# Reading an antibody interface on a Longimonas polyhydroxyalkanoic acid system protein

The surface covered by this binder centred on a short, greasy helical stretch of the target, flanked by neighbouring helices and by a glycine-rich loop with acidic residues beside it. The target was a polyhydroxyalkanoic acid system protein from Longimonas, possibly just one domain of it, and the binder was an antibody Fv. All structures and binding outcomes here were computed, and none was tested by experiment.

Target sequence: MSTINLSQSHSMGTSGARTAVEKVADQLKQKLGADYHWEDDTLKFDGGGASGTIDVQPEEVRVEIELGMLLSAMKGTVKKQAQGYLDQYLK

Starting binder: VH: QVQLQQSGAELVRAGSSVKMSCKASGYTFKYAIDNWVKQRPGQGLEWIGYIADEDISPSYNEKFKGKTTLTVDRSSSTAYMQLRSLTSEDAAVYFCARIELRDIWEPRIQKTSWGQGTTLTVSS VL: DIQMTQTTSSLSASLGDRVTISCRASQDVKNFLNWYQQKPDGTVKLLIYYASSLQSGVPSRFSGSGSGTDYSLTISNLEHEDIATYFCQQVARRKATFGGGTKLEIK

This is the structural model for those sequences.
Amino acid sequence: MSTINLSQSHSMGTSGARTAVEKVADQLKQKLGADYHWEDDTLKFDGGGASGTIDVQPEEVRVEIELGMLLSAMKGTVKKQAQGYLDQYLK
Amino acid sequence: QVQLQQSGAELVRAGSSVKMSCKASGYTFKYAIDNWVKQRPGQGLEWIGYIADEDISPSYNEKFKGKTTLTVDRSSSTAYMQLRSLTSEDAAVYFCARIELRDIWEPRIQKTSWGQGTTLTVSS
Amino acid sequence: DIQMTQTTSSLSASLGDRVTISCRASQDVKNFLNWYQQKPDGTVKLLIYYASSLQSGVPSRFSGSGSGTDYSLTISNLEHEDIATYFCQQVARRKATFGGGTKLEIK
């Protein structure tokens, strides 16, 4: 399937992780034109070529990305980049 | 430029299977999606499905699940489509179309090449 | 799934005319919309990608516009070689879909 699932533990608390996740989402907005909004502690994003959720929990972040046809050609590359952003912003 | 050469016309008995090919030449792109499209006489283009380089699971139009199997042989740059349990409704021209992307950060920049089509005739 | 609608199935125009072909998506496709030309002999080629970007080798009298759910292909200065059927396709989601096509005839 064209779905990517990632999770990352952290020790920032929900508020700190929300801030970090917003920085990731801002990168996606700048680079891919993705819009996003929060629903409770879940960030939902849609860039047209990819969409998904980032669910923020007190000690864990769960990411689900659904790829459109175009980005499915580079699914492994997208997964690697997404993991890199999580590593960069979550402690 | 990528050139797509599709396999030749097929005449096949109802109830049997057929496998078509679509060979890309010119060079191998890092990011490619091989689409398949059906067109019955006098009708529009109907998307069948695709298979992408970095995603091993094909994506199908629901209408064609169970009817079709899409595969690729990356060593020969050839995409394949198998149709099974043929009926007269399967008689059509089938196109392959390859969408290519240069850069992960520019999915908005694309090139598309179409094959010449493979005509399938189904006999009773 | 996203439905793509081309409400005009057939269009007649004169040489030199400017025509506009419409395509509507059931959901926002964020400009991930392509236009294809199918000649009477059956050959298909890409004209426009990403709603408004012209494919290399396509004459500049072809242009694309629109956003969100509403998109258009405009052909200026119609020529005989423009006799064809024009299809839109969304490529925004996992399942790509085509519009029903608009057949252009020159009267």

Binder residues carry H: for the heavy chain or L: for the light chain, and target residues have no prefix. Numbering runs sequentially along each chain and follows no antibody scheme. Each mutant was built from, and compared with, the best design so far, called the parent.

## 1. H:Tyr50Phe and L:Ala92Ser

H:Tyr50Phe with L:Ala92Ser probably made no difference to predicted binding. In CDR-H2, the phenylalanine kept the ring against Met69 and also touched Ser72, suggesting that the hydroxyl was dispensable here. L:Ser92, in CDR-L3, only grazed the target's glycines, as alanine had. The parent stayed.

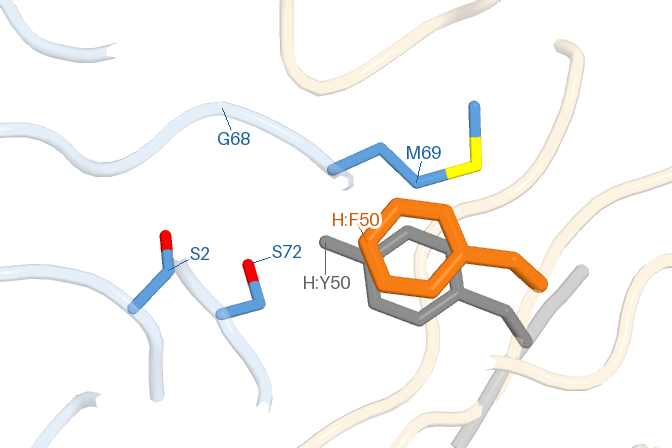
H:Tyr50Phe near Met69 and Ser72, with the old side chain gray, the new one orange and target residues blue. Dashes in these pictures mark polar contacts in a single prediction; only those that persist from model to model count as bonds in the text.

## 2. H:Pro107Val and L:Lys30Tyr

What H:Pro107Val and L:Lys30Tyr produced was tighter predicted binding. In CDR-H3, valine retained proline's contact with Leu71, while nearby H:Trp105 reached Tyr85. In CDR-L1, tyrosine gave up lysine's salt bridge to Asp35 but hydrogen-bonded to Asp46 and lay along Gly47 and Gly48. Glycines leave backbone exposed, which can suit a flat ring. Neither swap could be credited alone, and both entered the parent.

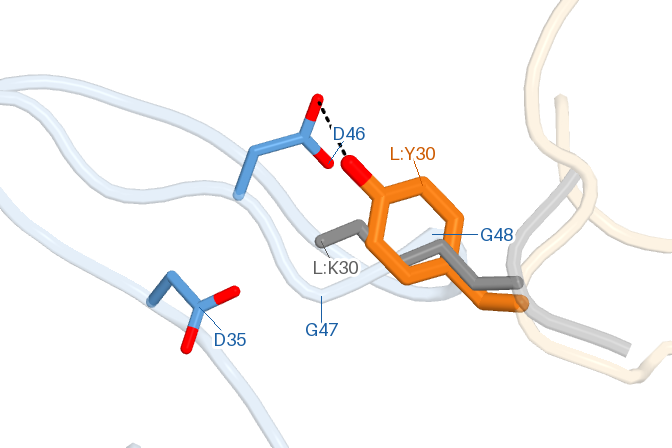
L:Lys30Tyr beside Asp35, Asp46, Gly47 and Gly48.

## 3. H:Asp53Ile, L:Ala92Lys and L:Arg94Trp

H:Asp53Ile, L:Ala92Lys and L:Arg94Trp rendered the binder more potent in the prediction. L:Lys92 formed a salt bridge to Asp46 that alanine could not offer, a plausible source of the gain. L:Trp94 rested on Met1, whereas arginine had hydrogen-bonded to Ser2. H:Ile53 made no lasting contact, and the aspartate had made little. All three swaps were carried forward.

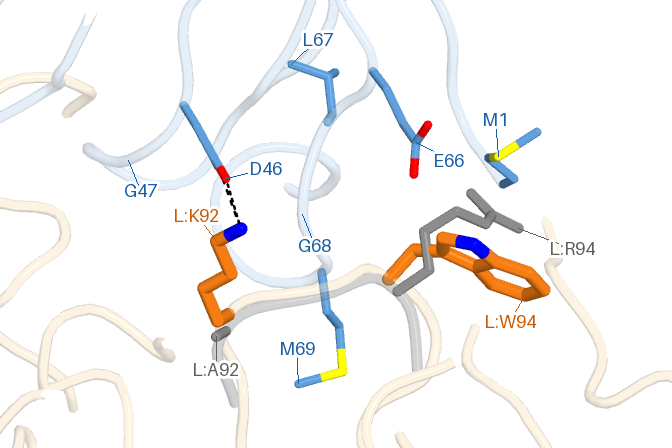
L:Arg94Trp and L:Ala92Lys with Met1, Asp46 and Glu66 to Met69.

## 4. H:Ala52Asn and L:Arg93Ser

In the H:Ala52Asn and L:Arg93Ser mutant, the modelled bond with the target was about as strong as in the parent. Serine lost the salt bridge to Glu66 but kept the backbone hydrogen bond to Met69, which needs no particular side chain. H:Asn52 added a hydrogen bond to the Ser72 backbone, where alanine had only brushed the target. Either these changes cancelled or neither mattered much. The parent was retained.

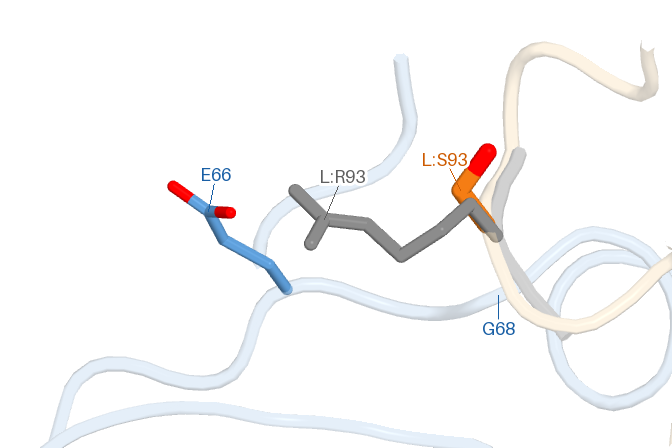
L:Arg93Ser near Glu66 and Gly68.

## 5. H:Tyr31Arg, H:Arg108Gly and L:Phe32Asn

With H:Tyr31Arg, H:Arg108Gly and L:Phe32Asn, the binder was predicted to hold the target far less firmly. In CDR-H1, tyrosine had covered Ala73 and Met74 and hydrogen-bonded to Thr77; arginine kept only Met74. L:Asn32 scarcely reached Gly48, Gly49 and Leu70, against which phenylalanine had lain. H:Gly108 removed only a marginal contact, so the lost rings were the likelier cause. The mutant was dropped.

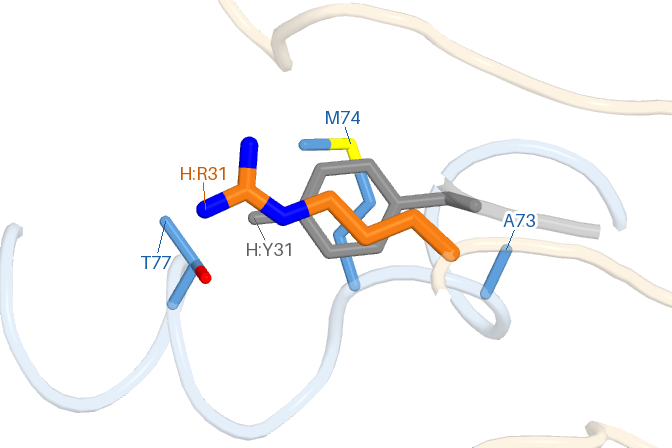
H:Tyr31Arg facing Ala73, Met74 and Thr77.

## 6. H:Ile33Asp and L:Val91Met

For H:Ile33Asp with L:Val91Met, the model expected binding to fall sharply. Isoleucine had fitted against Met69, Ser72 and Ala73, but aspartate touched only Ala73. A carboxylate is costly to strip of water beside a nonpolar surface. L:Met91 still met Met69 and Leu70 and added a backbone hydrogen bond, though its length may have disturbed the fit. Neither swap was kept.

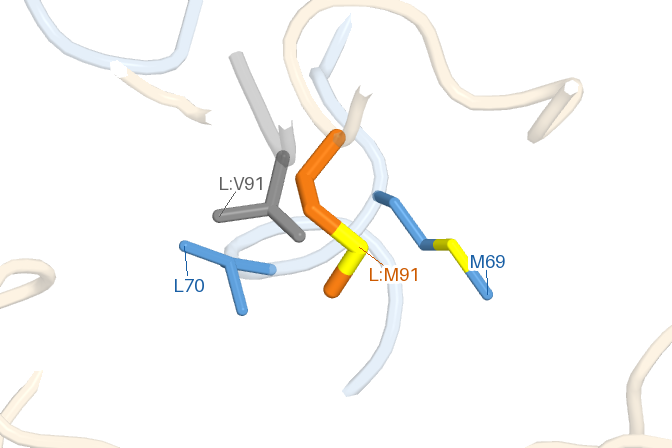
L:Val91Met against Met69 and Leu70.

## 7. H:Ile33Val, H:Tyr50Gln and L:Tyr30Met

H:Ile33Val, H:Tyr50Gln and L:Tyr30Met were predicted to impair binding severely. Valine shifted from Met69 and Ser72 toward Met74. Glutamine hydrogen-bonded to Ser72 and the Met69 backbone but lost the ring's packing, and L:Met30 lost contact with Asp35 and Gly47. Polar bonds apparently could not replace the cover around Met69, and the parent stood.

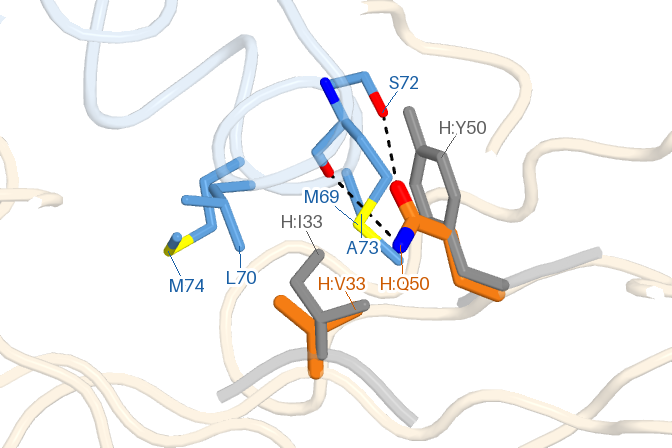
H:Tyr50Gln and H:Ile33Val near Met69, Ser72, Ala73 and Met74, with the old binder laid onto the new pose.

## 8. H:Ser59Phe and L:Arg93Gln

What H:Ser59Phe and L:Arg93Gln produced was essentially unaltered predicted binding. Phenylalanine exchanged a hydrogen bond to the Met1 backbone for packing against Met1 and Ser2. L:Gln93, like serine earlier, lost the Glu66 salt bridge and preserved the backbone bond to Met69. That bridge therefore looked expendable. The parent was unchanged.

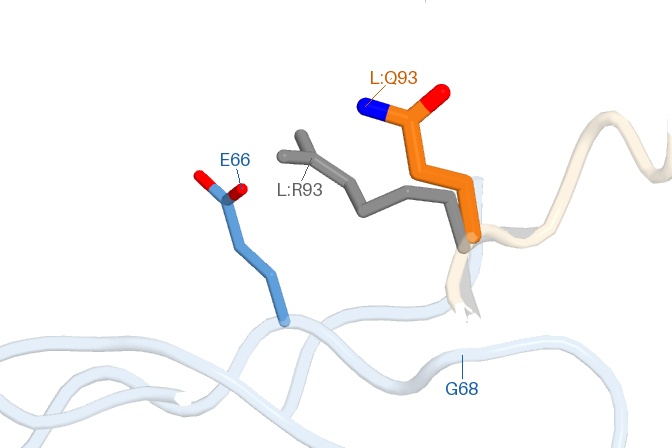
L:Arg93Gln near Glu66 and Gly68.

## 9. H:Tyr31Ile, H:Arg108His and H:Gln110Val

H:Tyr31Ile, H:Arg108His and H:Gln110Val rendered the binder less potent in the model. Isoleucine still covered Ala73 and Met74 but had no hydroxyl for Thr77. H:His108 lost arginine's faint contact. H:Val110 closed in on Leu70, yet H:Ile99 left that residue and H:Leu101 left Met74, so the new contact may only have displaced others. The swaps were discarded.

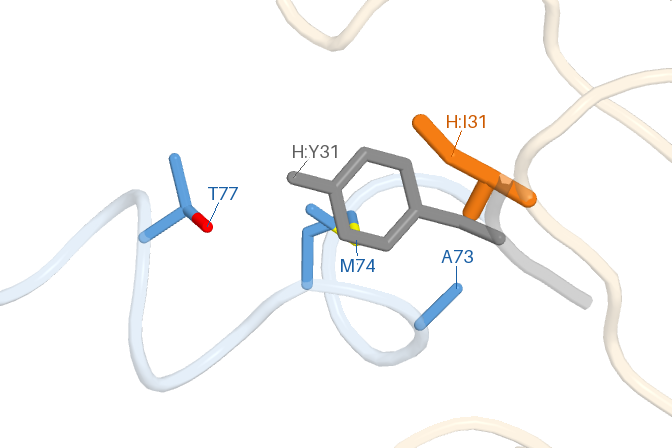
H:Tyr31Ile facing Ala73, Met74 and Thr77.

## 10. H:Ala52Leu and L:Tyr30Arg

In the H:Ala52Leu and L:Tyr30Arg mutant, computed binding was much weaker than in the parent. Arginine formed salt bridges to Asp35 and Asp46, where tyrosine had offered a hydrogen bond and packing, and leucine pressed against Ser72 and Ala73. These gains did not explain the result. Crowding by leucine was one possibility, since H:Ile33 and H:Tyr50 both lost packing against Ser72. The parent remained.

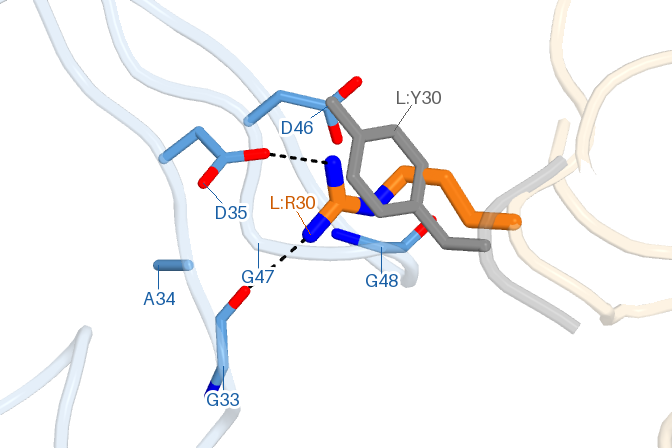
L:Tyr30Arg among Gly33, Asp35, Asp46 and Gly48.

## 11. H:Ile33Leu, H:Ala52Glu and L:Tyr30Thr

With H:Ile33Leu, H:Ala52Glu and L:Tyr30Thr, the modelled binder held the target far less firmly. Leucine kept Met69 and Ala73 but missed Ser72. Glutamate placed a charge beside nonpolar Ala73 with no salt bridge to offset it. L:Thr30, presumably too short, lost tyrosine's contacts with Asp35, Asp46 and Gly47. Any of these could have contributed, and none was adopted.

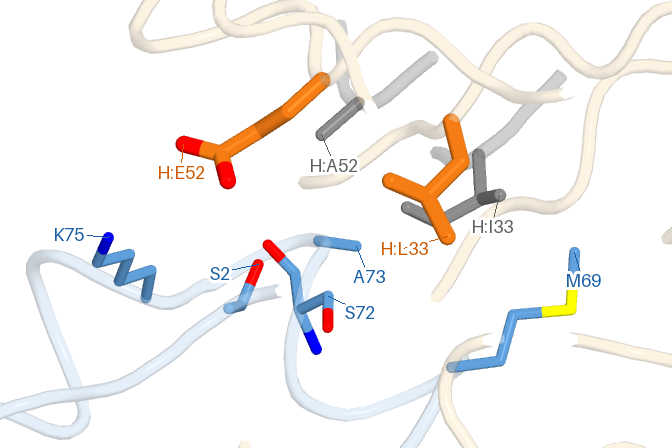
H:Ile33Leu and H:Ala52Glu near Met69, Ser72, Ala73 and Lys75.

## 12. H:Asp55Glu and H:Leu101Ile

For H:Asp55Glu with H:Leu101Ile, the model expected binding to hold. Aspartate had only skimmed Lys75, and the longer glutamate reached the Gly76 backbone. H:Ile101 covered Leu70 and Met74 just as leucine had, suggesting that either branched shape suited this patch. The parent was kept.

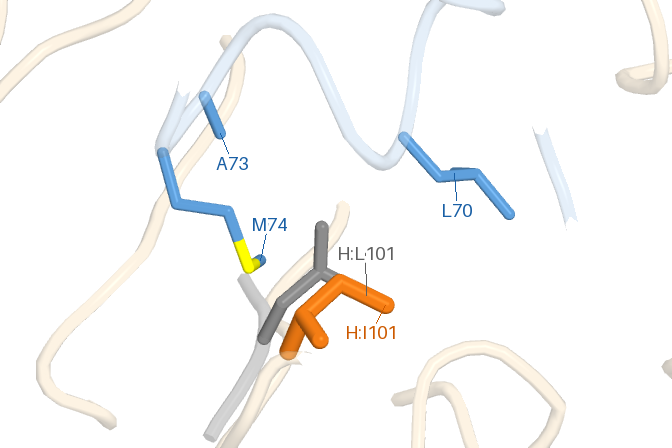
H:Leu101Ile against Leu70, Ala73 and Met74.

## 13. H:Leu101Ile and H:Ile104Leu

H:Leu101Ile with H:Ile104Leu was predicted to improve binding. Position 101 again kept its partners. H:Leu104 retained Leu71 and Gln81 but let go of Met74 and Thr77, while H:Arg108 settled against Leu32. The previous mutant hinted that position 104 made the difference, without isolating it. The contacts gave no clear reason, though CDR-H3 may have seated more comfortably. Both swaps joined the parent.

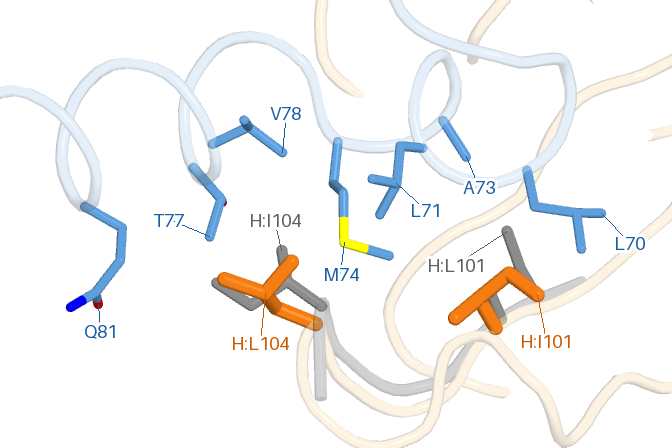
H:Ile104Leu and H:Leu101Ile with Leu70, Leu71, Met74, Thr77 and Gln81.

## 14. H:Tyr50Thr, H:Arg108Phe and L:Val91Ala

What H:Tyr50Thr, H:Arg108Phe and L:Val91Ala produced was much weaker predicted binding. Threonine lost tyrosine's hold on Met69 and Ser72. H:Phe108 lost both Leu32 and the hydrogen bond to the Lys31 backbone. L:Ala91 still touched Met69 and Leu70, but with less bulk. Shrinking the residues around Met69 likely loosened the centre of the interface, and the mutant was set aside.

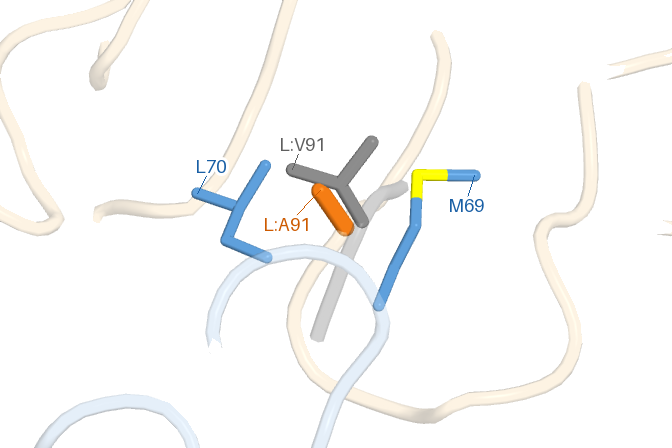
L:Val91Ala beside Met69 and Leu70.

## 15. L:Val91Thr and L:Trp94Glu

L:Val91Thr and L:Trp94Glu left the binder's predicted potency about the same. Threonine, close to valine in shape, preserved the contacts with Met69 and Leu70. Glutamate traded tryptophan's contact with Met1 for a hydrogen bond to Ser2. Chain ends are often mobile, which may explain this tolerance. The parent stayed.

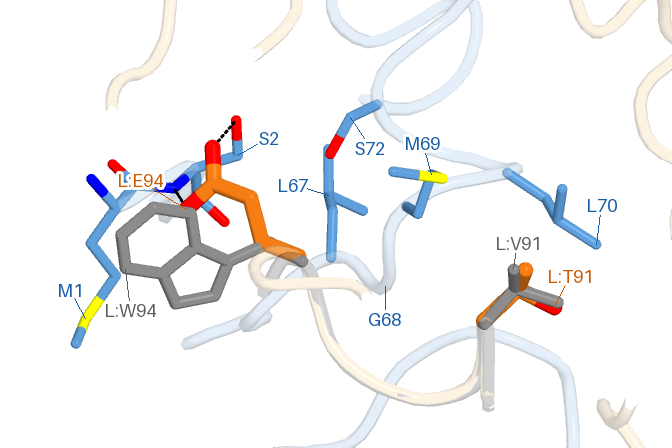
L:Trp94Glu and L:Val91Thr with Met1, Ser2, Met69 and Leu70.

## 16. H:Tyr31Phe and H:Trp105His

In the H:Tyr31Phe and H:Trp105His mutant, the predicted bond with the target was weaker than in the parent. Tryptophan had spanned Leu28, Lys31, Leu32, Gln81 and Tyr85, whereas the smaller, more polar histidine reached only Lys31. Neighbouring CDR-H3 contacts also lapsed. H:Phe31 kept its packing but lost the hydrogen bond to Thr77, so both swaps may have cost something. Neither was retained.

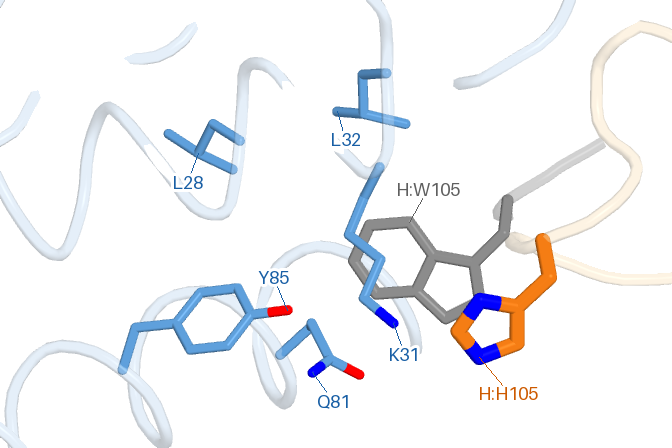
H:Trp105His among Leu28, Lys31, Leu32, Gln81 and Tyr85.

## 17. H:Asn35Ala and H:Asp55Tyr

With H:Asn35Ala and H:Asp55Tyr, the binder was expected to hold the target less firmly. Tyrosine reached well beyond aspartate, lying along Met74, Lys75 and Gly76 and hydrogen-bonding to the backbone there. Alanine, however, lost asparagine's contact with Met69, and the framework residue H:Trp47 lost it too. A gain at the rim seemingly failed to repay a loss at the centre, and the parent stood.

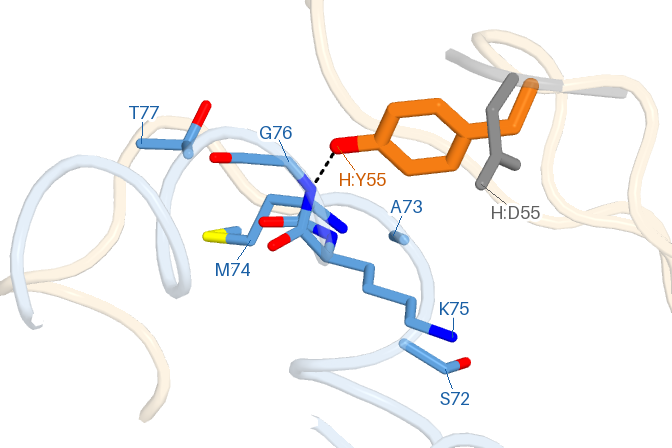
H:Asp55Tyr beside Met74, Lys75 and Gly76.

## 18. H:Tyr50Val and H:Ser59Thr

For H:Tyr50Val with H:Ser59Thr, the model expected binding to fall steeply. Valine touched Met69 and Ala73 but lost Ser72, while threonine moved its hydrogen bond from the Met1 backbone to that of Ser72. H:Ile33 slipped off Met69, and H:Tyr31 off Ala73 and Thr77. This suggested that the ring at position 50 had helped position its neighbours. The mutant was dropped.

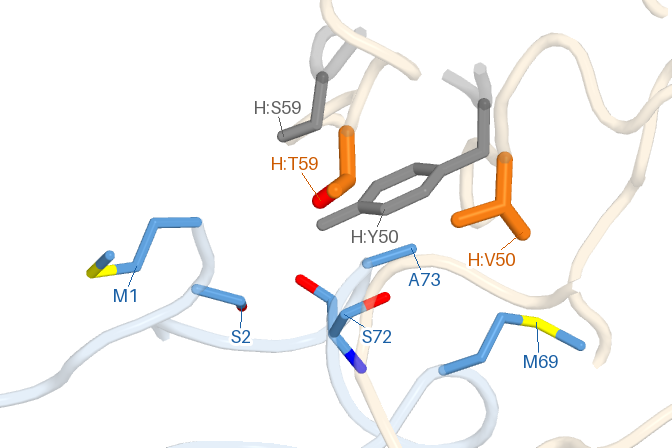
H:Tyr50Val and H:Ser59Thr near Met1, Met69, Ser72 and Ala73.

## The best design and what this target wants

The best design was mutant 13, which had a confidently modelled interface and far better predicted binding than the start. It carried H:Asp53Ile, H:Leu101Ile, H:Ile104Leu, H:Pro107Val, L:Lys30Tyr, L:Ala92Lys and L:Arg94Trp.

Final binder: VH: QVQLQQSGAELVRAGSSVKMSCKASGYTFKYAIDNWVKQRPGQGLEWIGYIAIEDISPSYNEKFKGKTTLTVDRSSSTAYMQLRSLTSEDAAVYFCARIEIRDLWEVRIQKTSWGQGTTLTVSS VL: DIQMTQTTSSLSASLGDRVTISCRASQDVYNFLNWYQQKPDGTVKLLIYYASSLQSGVPSRFSGSGSGTDYSLTISNLEHEDIATYFCQQVKRWKATFGGGTKLEIK

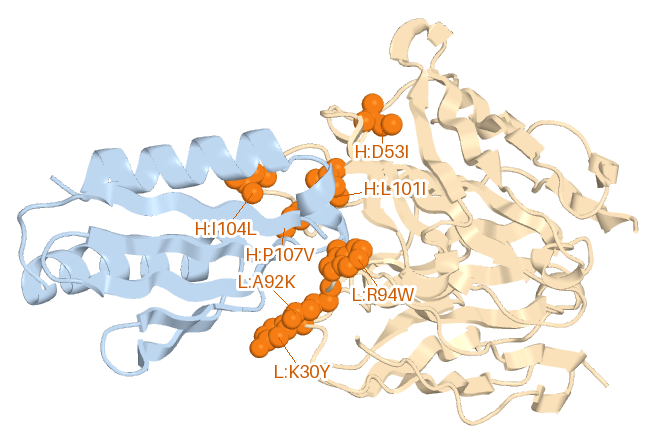
The whole final complex, with the target pale blue, the binder pale orange and side chains that differ from the start as orange spheres.

Because swaps always came in groups, preferences at single positions remained inferences. Above all, the predictions favored a snug enclosure of Met69: H:Ile33, H:Asn35, H:Trp47, an aromatic ring at H:50 and a valine-shaped residue at L:91. Leu70, Leu71 and Met74 suited branched hydrophobic residues at H:99, H:101, H:104 and H:107, with H:Trp105 spanning the adjoining helices.

Around that core, the predictions favored H:Tyr31 for its ring and its hydrogen bond to Thr77, L:Tyr30 and L:Phe32 along the glycine loop, and L:Lys92 opposite Asp46. Positions H:59, L:93 and L:94 tolerated quite different side chains. The changes to avoid, by these predictions, were removing the central rings, reshaping or charging H:33, putting leucine or glutamate at H:52, and trading close packing around Met69 for extra contacts at the rim.